Biochemist: The target is cytochrome b562 from Acinetobacter gerneri, with this sequence: MKKILTCIVLSLSLNLGFSAHSFAGFYDMEDVEQHFNEYKKAKSADEALTALFHMKNATIDCWVNLPPKLNQLNQYDPKVLAYRATIDRLLEQVYLARQLVLDGKFNEAQKLAKKMEEIKKEGHKKFK
The starting minibinder, which serves as the first parent, is: SSEEEEERDERLERLFRIFMKQVSEILKVLKNKDLSPEEYEVYVERLANAVKRFERIVRMILE

This is the structural model for those sequences.
């Protein structure tokens, strides 16, 4: 417990020390958007996998770094639960797309972009 | 790169902090002997979901 708490405090201090600003979920949502656009424009498996890797990390950051409207609520507040459920749905699609690209099914992976866009737009509309 | 590994480690630590807070809060409620059967089931489900989600996202971060 004390060692885990010490690691958490040190990690938090480093994050604050590297940025004068709190890490807001709005910046993470913008990163998701950027990498989603890279995914849609990918012309090869390698480009798609790179975009999906960055999209995965940005999406996880959305999950851990709640946006300003939500970051002061209890973590079991219905709005926080709904937000994180939406993020979980996006993560699922990103991971399925990665599996399809690795399986040589690039066109099938690209078809998931429609679902990803629907989920992403839902998240922006409800929680931005 | 070492910057990507540092970001990954920070992501894991933030996730772990959230997970530990979820588990602690759920266990505190579950130790309350005044729970209705319905309340007990909600918090057991929350605990199971917290563990499942933590494992899944950790796997995604390490991959």
């Amino acid at each position: 417990m004390k060692k885990i708490l010490t690691c958490i405090v040190l990690s938090l201090s480093l994050n604050l020390g590297f940025s004068a600003h709190s890490f807001a979920g709005f910046y993470d949502m913008e990163d998701v958007e950027q990498h989603f656009n890279e995914y849609k424009k990918a012309k090869s498996a390698d480009e798609a996998l790179t975009a999906l890797f960055h999209m995965k990390n940005a999406t996880i950051d959305c999950w851990v770094n709640l946006p300003p409207k939500l970051n002061q609520l209890n973590q079991y507040d219905p709005k926080v639960l709904a937000y994180r459920a939406t993020i979980d749905r996006l993560l699922e699609q990103v991971y399925l797309a990665r599996q399809l690209v690795l399986d040589g099914k690039f066109n099938e992976a690209q078809k998931l972009a429609k679902k990803m866009e629907e989920i992403k737009k839902e998240g922006h509309k409800k929680f931005k | 790169s070492s910057e990507e590994e540092e970001e990954r480690d920070e992501r894991l630590e933030r996730l772990f902090r959230i997970f530990m807070k979820q588990v602690s809060e759920i266990l505190k409620v579950l130790k309350n002997k005044d729970l209705s059967p319905e309340e007990y089931e909600v918090y057991v489900e929350r605990l199971a979901n917290a563990v499942k989600r933590f494992e899944r996202i950790v796997r995604m971060i390490l991959e």
Nothing here has been tested at the bench: the structures and every effect on binding come from a model. The first step makes two replacements on the binder's helix 1, Arg11→His and Phe16→Gly. Do they make the binder–target association less stable?

Structural biologist: Yes, the association is predicted to become much less stable, so the parent stays. In the parent, Arg11 packs against the target's Asn57 and Ile60 and forms a salt bridge with its Asp61, while Phe16 has no steady target contact. The variant has no reliable modelled pose, so its new contacts can't be read. Histidine is mostly uncharged at neutral pH, which probably weakens the pairing with Asp61, but the two replacements can't be separated.

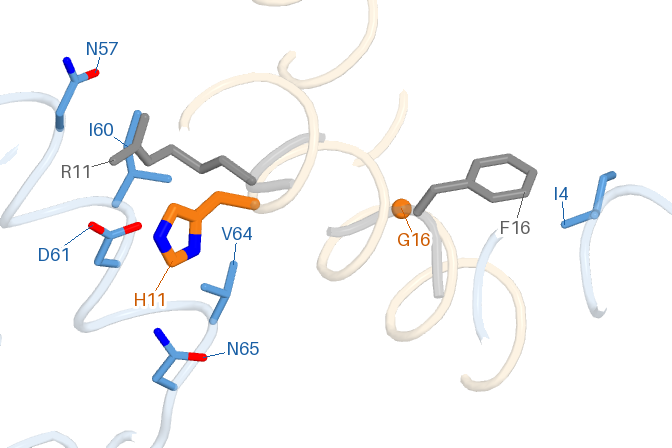
Arg11→His and Phe16→Gly, old side chains gray and new ones orange, near the target's Asn57, Ile60 and Asp61 in blue. Throughout, dashed lines are the polar contacts of just the one model drawn; the text follows the consensus of the predictions, so the two can differ.

Biochemist: Next, one replacement near the end of helix 2, Met60→Arg. True or false: it makes the binder a weaker binder of the target.

Structural biologist: True, and by a large margin in the prediction. Met60 packs on the target's Leu91 and Tyr95, and its backbone hydrogen-bonds to Lys56. Where Arg60 would settle is unclear, because the model gives no trustworthy placement. A likely reason is that a charged side chain suits Leu91 less well than methionine does. The parent is unchanged.

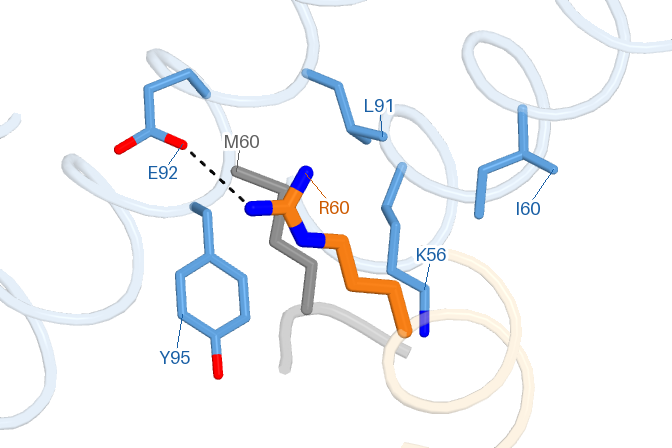
Met60→Arg, with the target's Lys56, Leu91 and Tyr95 among the residues drawn.

Biochemist: Back on helix 1, take Arg11→Glu together with Ile18→Met. Is this variant worse at binding than the parent?

Structural biologist: Yes, it is predicted to be far worse, and it is dropped. Arg11 has the salt bridge to the target's Asp61, and Ile18 packs on Trp63 and Val64. The variant's pose is too uncertain to show what replaces those contacts. Glutamate would put a negative charge near Asp61, so repulsion is a plausible cause, though the methionine may contribute.

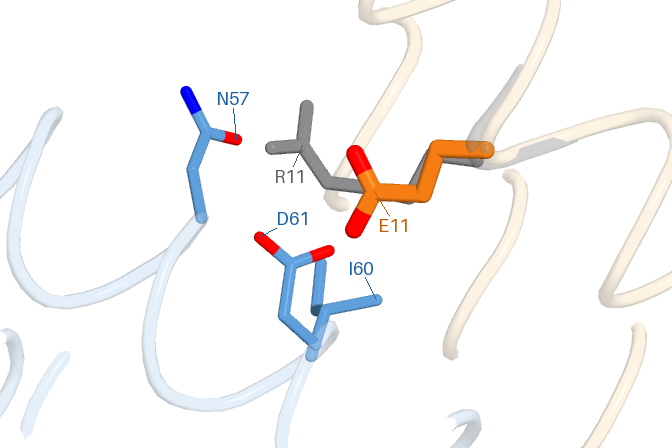
Arg11→Glu, with the target's Asn57, Ile60 and Asp61.

Biochemist: The next step pairs Glu13→Asp with Leu15→Asp, both on helix 1. Do they make the association less stable?

Structural biologist: Yes, much less stable, according to the model, and the parent holds. Glu13 has no steady contact with the target, whereas Leu15 packs on its Trp63 and Val64. No dependable pose exists for the variant. Placing a charged aspartate where leucine meets two hydrophobic residues is probably costly, but Glu13→Asp changed at the same time.

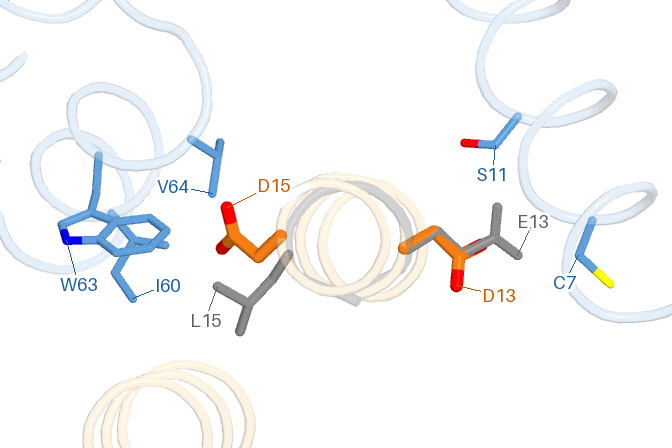
Glu13→Asp and Leu15→Asp, with the target's Trp63 and Val64 among the residues drawn.

Biochemist: On helix 2, Arg53→Tyr is tried alone. True or false: it weakens the binder.

Structural biologist: True; the model expects weaker binding, so Arg53 remains. Arg53 packs on the target's Trp63 and forms a salt bridge with Asp88. Tyr53 only grazes Asp88. The pose also shifts: the binder's Leu15 loses its packing on Trp63 and Val64, while Arg17 gains contact with the target's Phe18. Tyrosine can't supply the positive charge, but the lost packing may matter as much as the lost salt bridge.

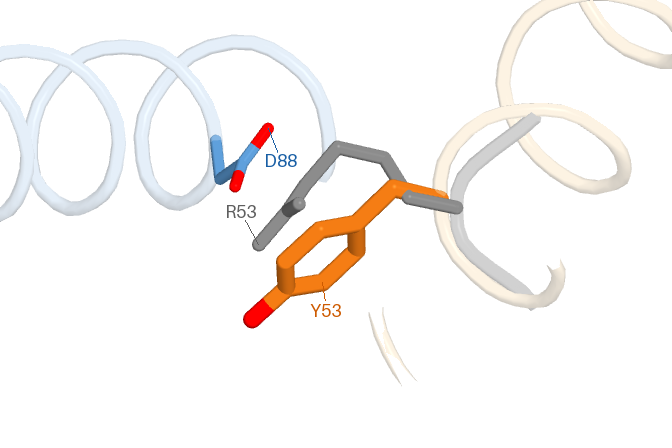
Arg53→Tyr, with the target's Asp88.

Biochemist: Two helix 1 positions now receive leucine: Arg11→Leu and Ile18→Leu. Is this variant worse than the parent?

Structural biologist: Yes, far worse by prediction, and neither replacement is kept. The parent's Arg11 touches Asn57 and Ile60 and pairs with Asp61 on the target; its Ile18 packs on Trp63 and Val64. The model can't place the variant confidently. Leucine could still pack at position 11 but has no charge to offer Asp61, which may explain the loss. The effect of Ile18→Leu can't be isolated.

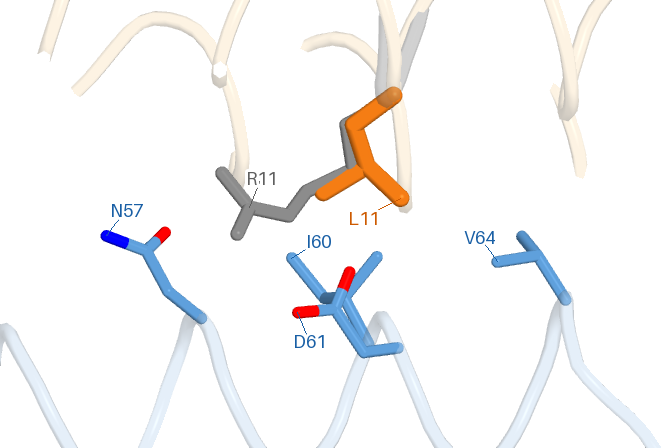
Arg11→Leu, with the target's Asn57, Ile60, Asp61 and Val64.

Biochemist: Two aromatic replacements go onto helix 2, Arg53→Trp and Met60→Phe. Do they make the association less stable?

Structural biologist: Yes, less stable in the prediction, and the parent is retained. Arg53 contributes packing on the target's Trp63 and the salt bridge to Asp88; Met60 packs on Leu91 and Tyr95. No pose is firm enough to say what Trp53 and Phe60 touch. Tryptophan can't replace arginine's charge, and both new side chains are bulky and rigid, so either could be at fault.

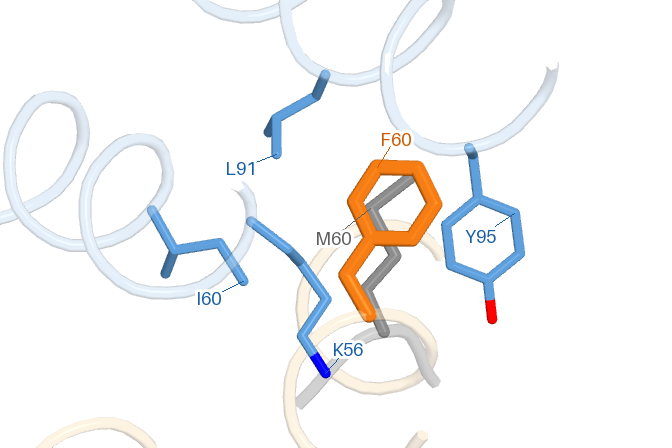
Met60→Phe, with the target's Lys56, Ile60, Leu91 and Tyr95.

Biochemist: At the binder's C-terminal end, in a loop, Glu63→Gly is made alone. True or false: the result is a weaker binder.

Structural biologist: True, with a large predicted loss, so Glu63 stays. It hydrogen-bonds to and packs on the target's Tyr95, and forms a salt bridge with Arg98. The variant's own contacts can't be judged from its uncertain pose. Glycine has no side chain for any of those interactions, which is the likely reason.

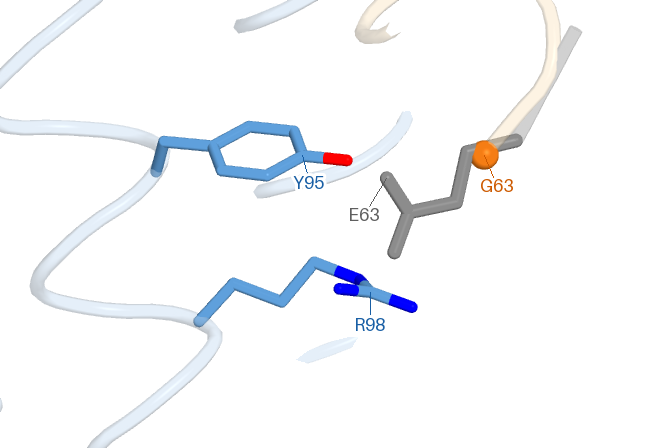
Glu63→Gly, with the target's Tyr95 and Arg98.

Biochemist: Consider Arg14→Gln on helix 1 with Glu63→Asp in the loop. Is this variant worse at binding than the parent?

Structural biologist: No, the two are predicted to be comparable, and the parent is kept. Arg14 packs on the target's Val64 and hydrogen-bonds to Asn65; Gln14 keeps Val64, loses Asn65 and adds Phe23. Asp63 loses the packing on Tyr95 but keeps its hydrogen bond and the salt bridge with Arg98, presumably because it retains the negative charge. The pose shifts, and the binder's Glu7 gains contacts with Phe26 and Tyr27.

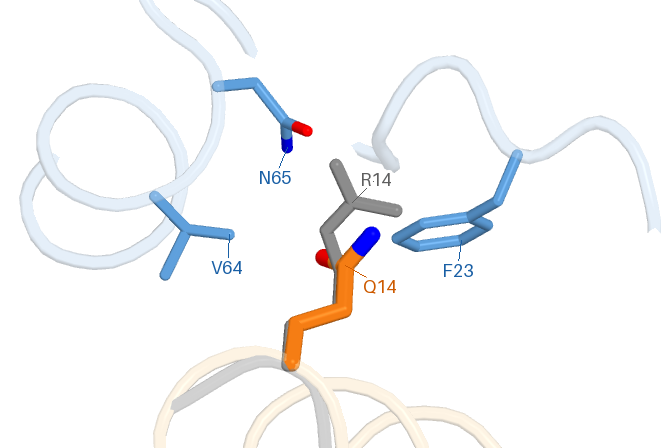
Arg14→Gln, with the target's Phe23, Val64 and Asn65.

Biochemist: Arg17→Gln, on helix 1, is a single replacement. Does it make the association less stable?

Structural biologist: No, predicted stability is about the same, and Arg17 stays in the parent. Neither Arg17 nor Gln17 has a steady contact with the target, although the overall pose moves somewhat. With no partner at this position, the loss of a positive charge probably has little to act on.

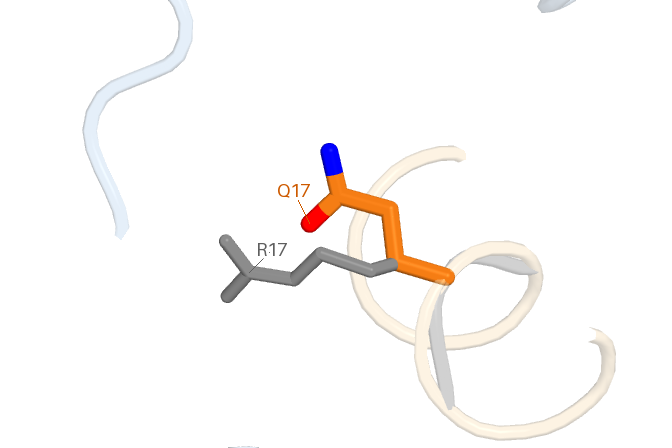
Arg17→Gln, with no target residue close enough to be drawn.

Biochemist: Now Arg17→Gln is combined with Met60→Arg. True or false: the pair makes a weaker binder.

Structural biologist: True, it is expected to bind less well, and the parent remains. Arg17 has no target contact to lose, while Met60 packs on Leu91 and Tyr95. The new pose is unreliable. Since Arg17→Gln alone is nearly neutral and Met60→Arg alone is strongly unfavorable in the predictions, the arginine at position 60 is the likelier cause.

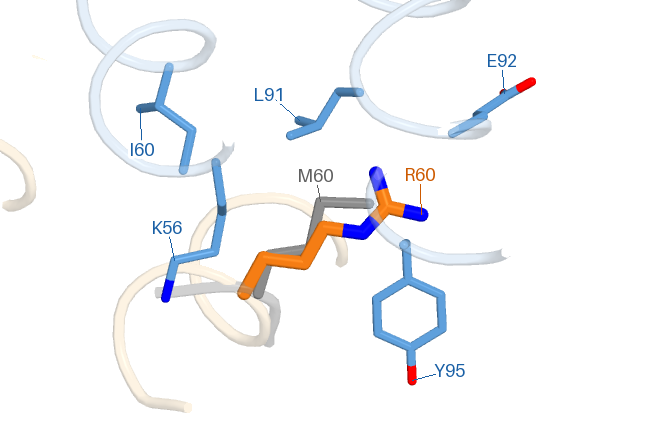
Met60→Arg, with the target's Lys56, Leu91 and Tyr95 among the residues drawn.

Biochemist: Helix 2 takes Arg46→Gln and Ile57→Leu together. Is this variant worse than the parent?

Structural biologist: No, it is predicted to be better, and both replacements carry forward into a new parent. Gln46 still packs on the target's Tyr76, as Arg46 did. Leu57 keeps Ile57's packing on Trp63 but gives up Ile60. On helix 1, Gln22 and Glu25 lose their hydrogen bonds to Gln75. The listed contacts therefore don't explain the gain, and it can't be divided between the two replacements.

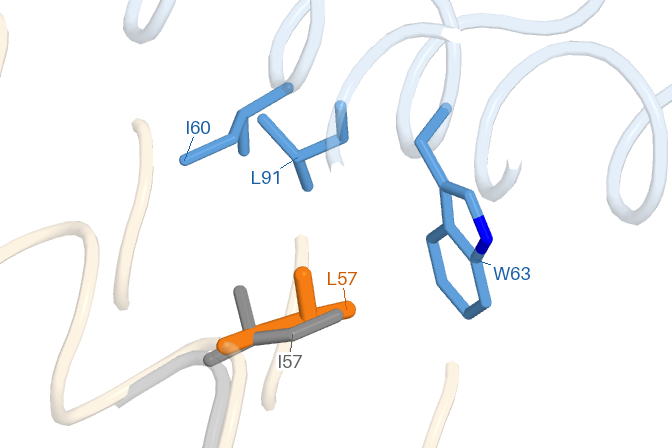
Ile57→Leu, with the target's Ile60, Trp63 and Leu91.

Biochemist: On that new parent, Gln22→Ser is made on helix 1. Does it make the association less stable?

Structural biologist: No, the model predicts a more stable association, so Ser22 joins the parent. Gln22 packs on the target's Gln75 and Tyr76; Ser22 keeps only Gln75. Around it the pose shifts. Arg14 trades Val64 and Asn65 for a salt bridge with Asp61, Lys21 packs on Gln75, Glu25 reaches Asn74, and Ile18 loses Trp63. The smaller side chain may give its neighbors room to make these contacts.

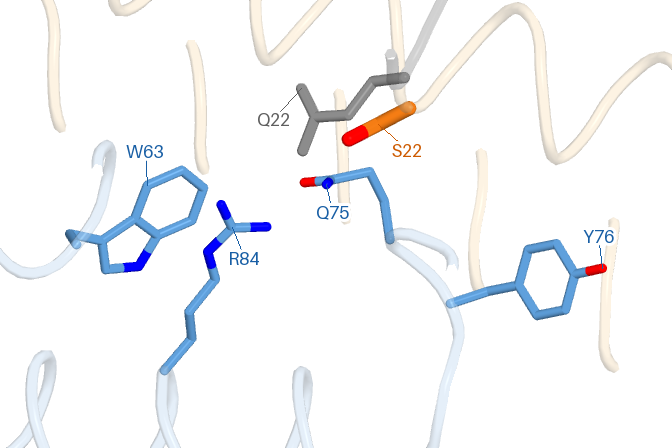
Gln22→Ser, with the target's Trp63, Gln75, Tyr76 and Arg84.

Biochemist: Met60→Arg is placed on this updated parent. True or false: it makes a weaker binder.

Structural biologist: True, and the predicted drop is large; Met60 stays. Here the pose can be read, and Arg60 keeps the backbone hydrogen bond to Lys56 and the packing on Leu91 and Tyr95. Elsewhere, Arg14 loses its salt bridge with Asp61, and Lys21 and Ser22 lose Gln75, while Arg11, Arg14 and Ile18 pick up other contacts. The poor fit of a charge beside Leu91 remains a plausible reason, but the contacts at position 60 don't show it.

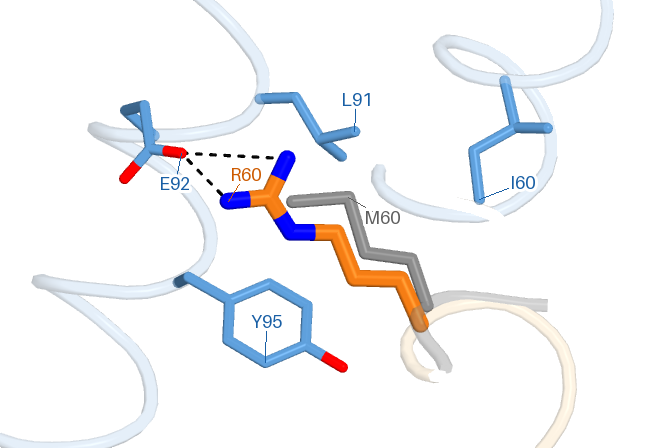
Met60→Arg, with the target's Ile60, Leu91, Glu92 and Tyr95.

Biochemist: Next come Ile18→Val on helix 1 and Arg53→Asn on helix 2. Is this variant worse at binding than the parent?

Structural biologist: No, it is predicted to be better, and both replacements enter the parent. Ile18 makes only marginal contact with the target in that parent, whereas Val18 packs on Val64. Asn53 gives up the salt bridge with Asp88 but keeps the packing on Trp63; Leu15 loses Trp63. Arg56 also pairs with Asp88, which may make the charge at position 53 dispensable. The credit can't be split.

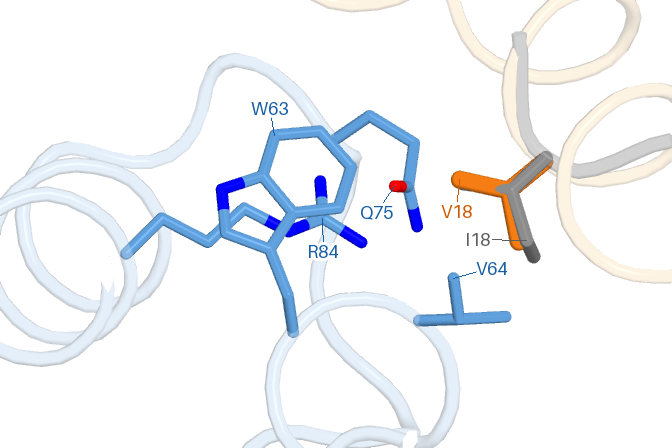
Ile18→Val, with the target's Trp63, Val64, Gln75 and Arg84.

Biochemist: Two arginines are removed, through Arg11→Ala on helix 1 and Arg56→Gly on helix 2. Do these replacements make the association less stable?

Structural biologist: Yes, much less stable by prediction, and both arginines stay. Arg11 pairs with the target's Asp61 and packs on Asn57 and Ile60; Arg56 pairs with Asp88. The variant can't be placed with confidence. Neither alanine nor glycine can form a salt bridge, so the loss of two charge pairs is a reasonable inference, without showing which matters more.

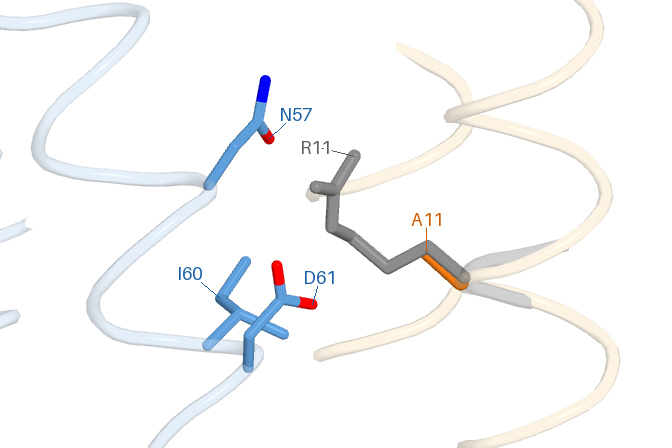
Arg11→Ala, with the target's Asn57, Ile60 and Asp61.

Biochemist: Consider Glu25→Gln on helix 1 with Tyr43→Ala on helix 2. True or false: the pair makes the binder weaker.

Structural biologist: False; predicted binding barely moves, and the parent is kept. Gln25 retains Glu25's packing on the target's Asn74, Gln75 and Tyr76 and its hydrogen bond to the Gln75 backbone, and adds one to Asn74. Ala43 loses Tyr43's packing on Tyr76. The binder's Leu12 and Phe16 gain contacts with the target's Ile4, Ile8 and Leu12. These gains may offset the smaller side chain at position 43.

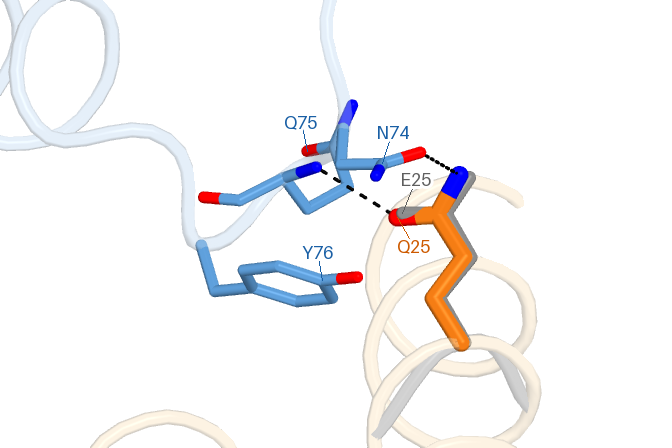
Glu25→Gln, with the target's Asn74, Gln75 and Tyr76.

Biochemist: Helix 1 now takes Arg11→Glu and Lys21→Ala. Is this variant worse than the parent?

Structural biologist: Yes, far worse in the prediction, so neither is adopted. Arg11 makes the salt bridge with the target's Asp61, and Lys21 packs on Gln75. The variant's contacts are unresolved. A negative side chain facing Asp61 is again a likely problem, but the shorter alanine at position 21 can't be ruled out.

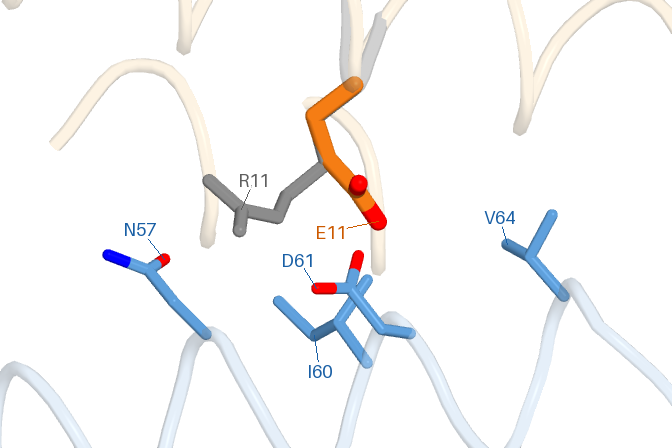
Arg11→Glu, with the target's Asn57, Ile60, Asp61 and Val64.

Biochemist: Lys21→Pro on helix 1 is combined with Leu57→Val on helix 2. Do they make the association less stable?

Structural biologist: Yes, the predicted loss of stability is large, and the parent stands. Pro21 loses Lys21's contact with the target's Gln75, while Val57 still packs on Trp63. Val18 loses Val64, and Glu25 loses Asn74 and its hydrogen bond to the Gln75 backbone. Ser22 and Gln46 gain contacts with Tyr76. Proline commonly disrupts helices, so it is the likelier culprit, though the pair isn't separated.

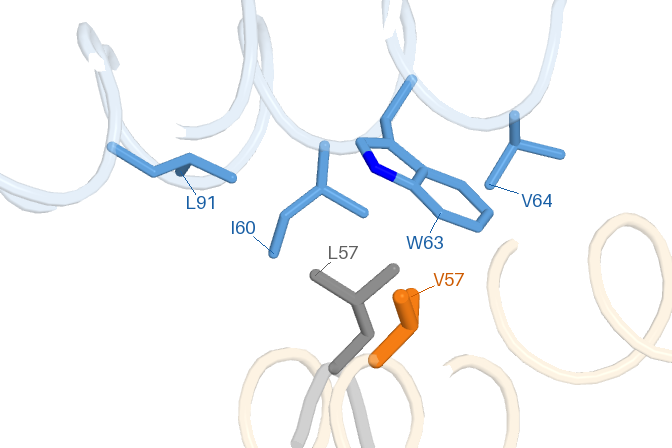
Leu57→Val, with the target's Ile60, Trp63, Val64 and Leu91.

Biochemist: Which design ends up as the overall best?

Structural biologist: The one carrying Arg46→Gln, Ile57→Leu, Gln22→Ser, Ile18→Val and Arg53→Asn. It is predicted to bind far better than the starting design, with a confidently modelled interface. Its sequence is: SSEEEEERDERLERLFRVFMKSVSEILKVLKNKDLSPEEYEVYVEQLANAVKNFERLVRMILE

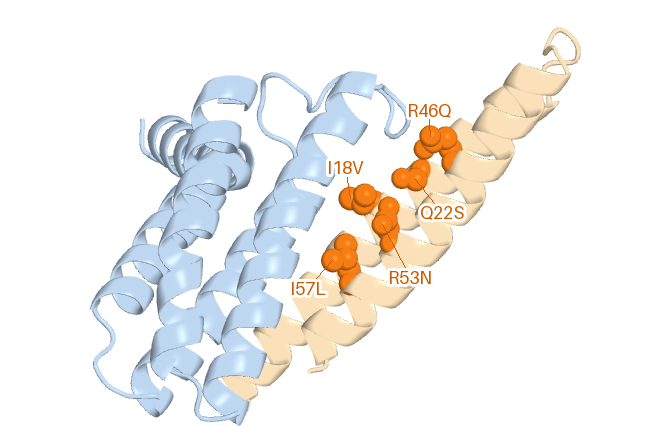
The whole final complex, target pale blue and binder pale orange, with the side chains that differ from the start shown as orange spheres.

Biochemist: What does this target want from a binder?

Structural biologist: The predictions favor a positive charge at position 11, facing the target's Asp61. His, Glu, Leu and Ala all fare far worse there, though always alongside another replacement. Position 60 favors methionine against Leu91 and Tyr95: arginine alone fails on two parents, while phenylalanine was tried only with Trp53. Position 63 favors an acid for Tyr95 and Arg98. Glycine alone is very costly, whereas aspartate, paired with Gln14, is tolerated.

Biochemist: And the middle of the interface?

Structural biologist: Around Trp63 and Val64, it favors modest, uncharged side chains: Leu15, Val18, Asn53 and Leu57. Aspartate at 15 looks risky, and so do tyrosine or tryptophan at 53, though only the tyrosine was tested alone. Met18 and Leu18 appeared only with changes at Arg11, so they remain unjudged. Arg56 is worth keeping for Asp88, but its loss was never isolated.

Biochemist: What about the end near Gln75 and Tyr76?

Structural biologist: Small Ser22 is favored there on its own evidence. Lys21 and Glu25 also contact this region; Gln25 seems acceptable, at least alongside Ala43. Proline at 21 is best avoided, with the caveat that Val57 came with it. Position 17 makes no steady contact and tolerates glutamine. Overall, the predictions favor matching the charges at the target's Asp61, Asp88 and Arg98, keeping charge away from Leu91, and preferring a snug fit to sheer bulk.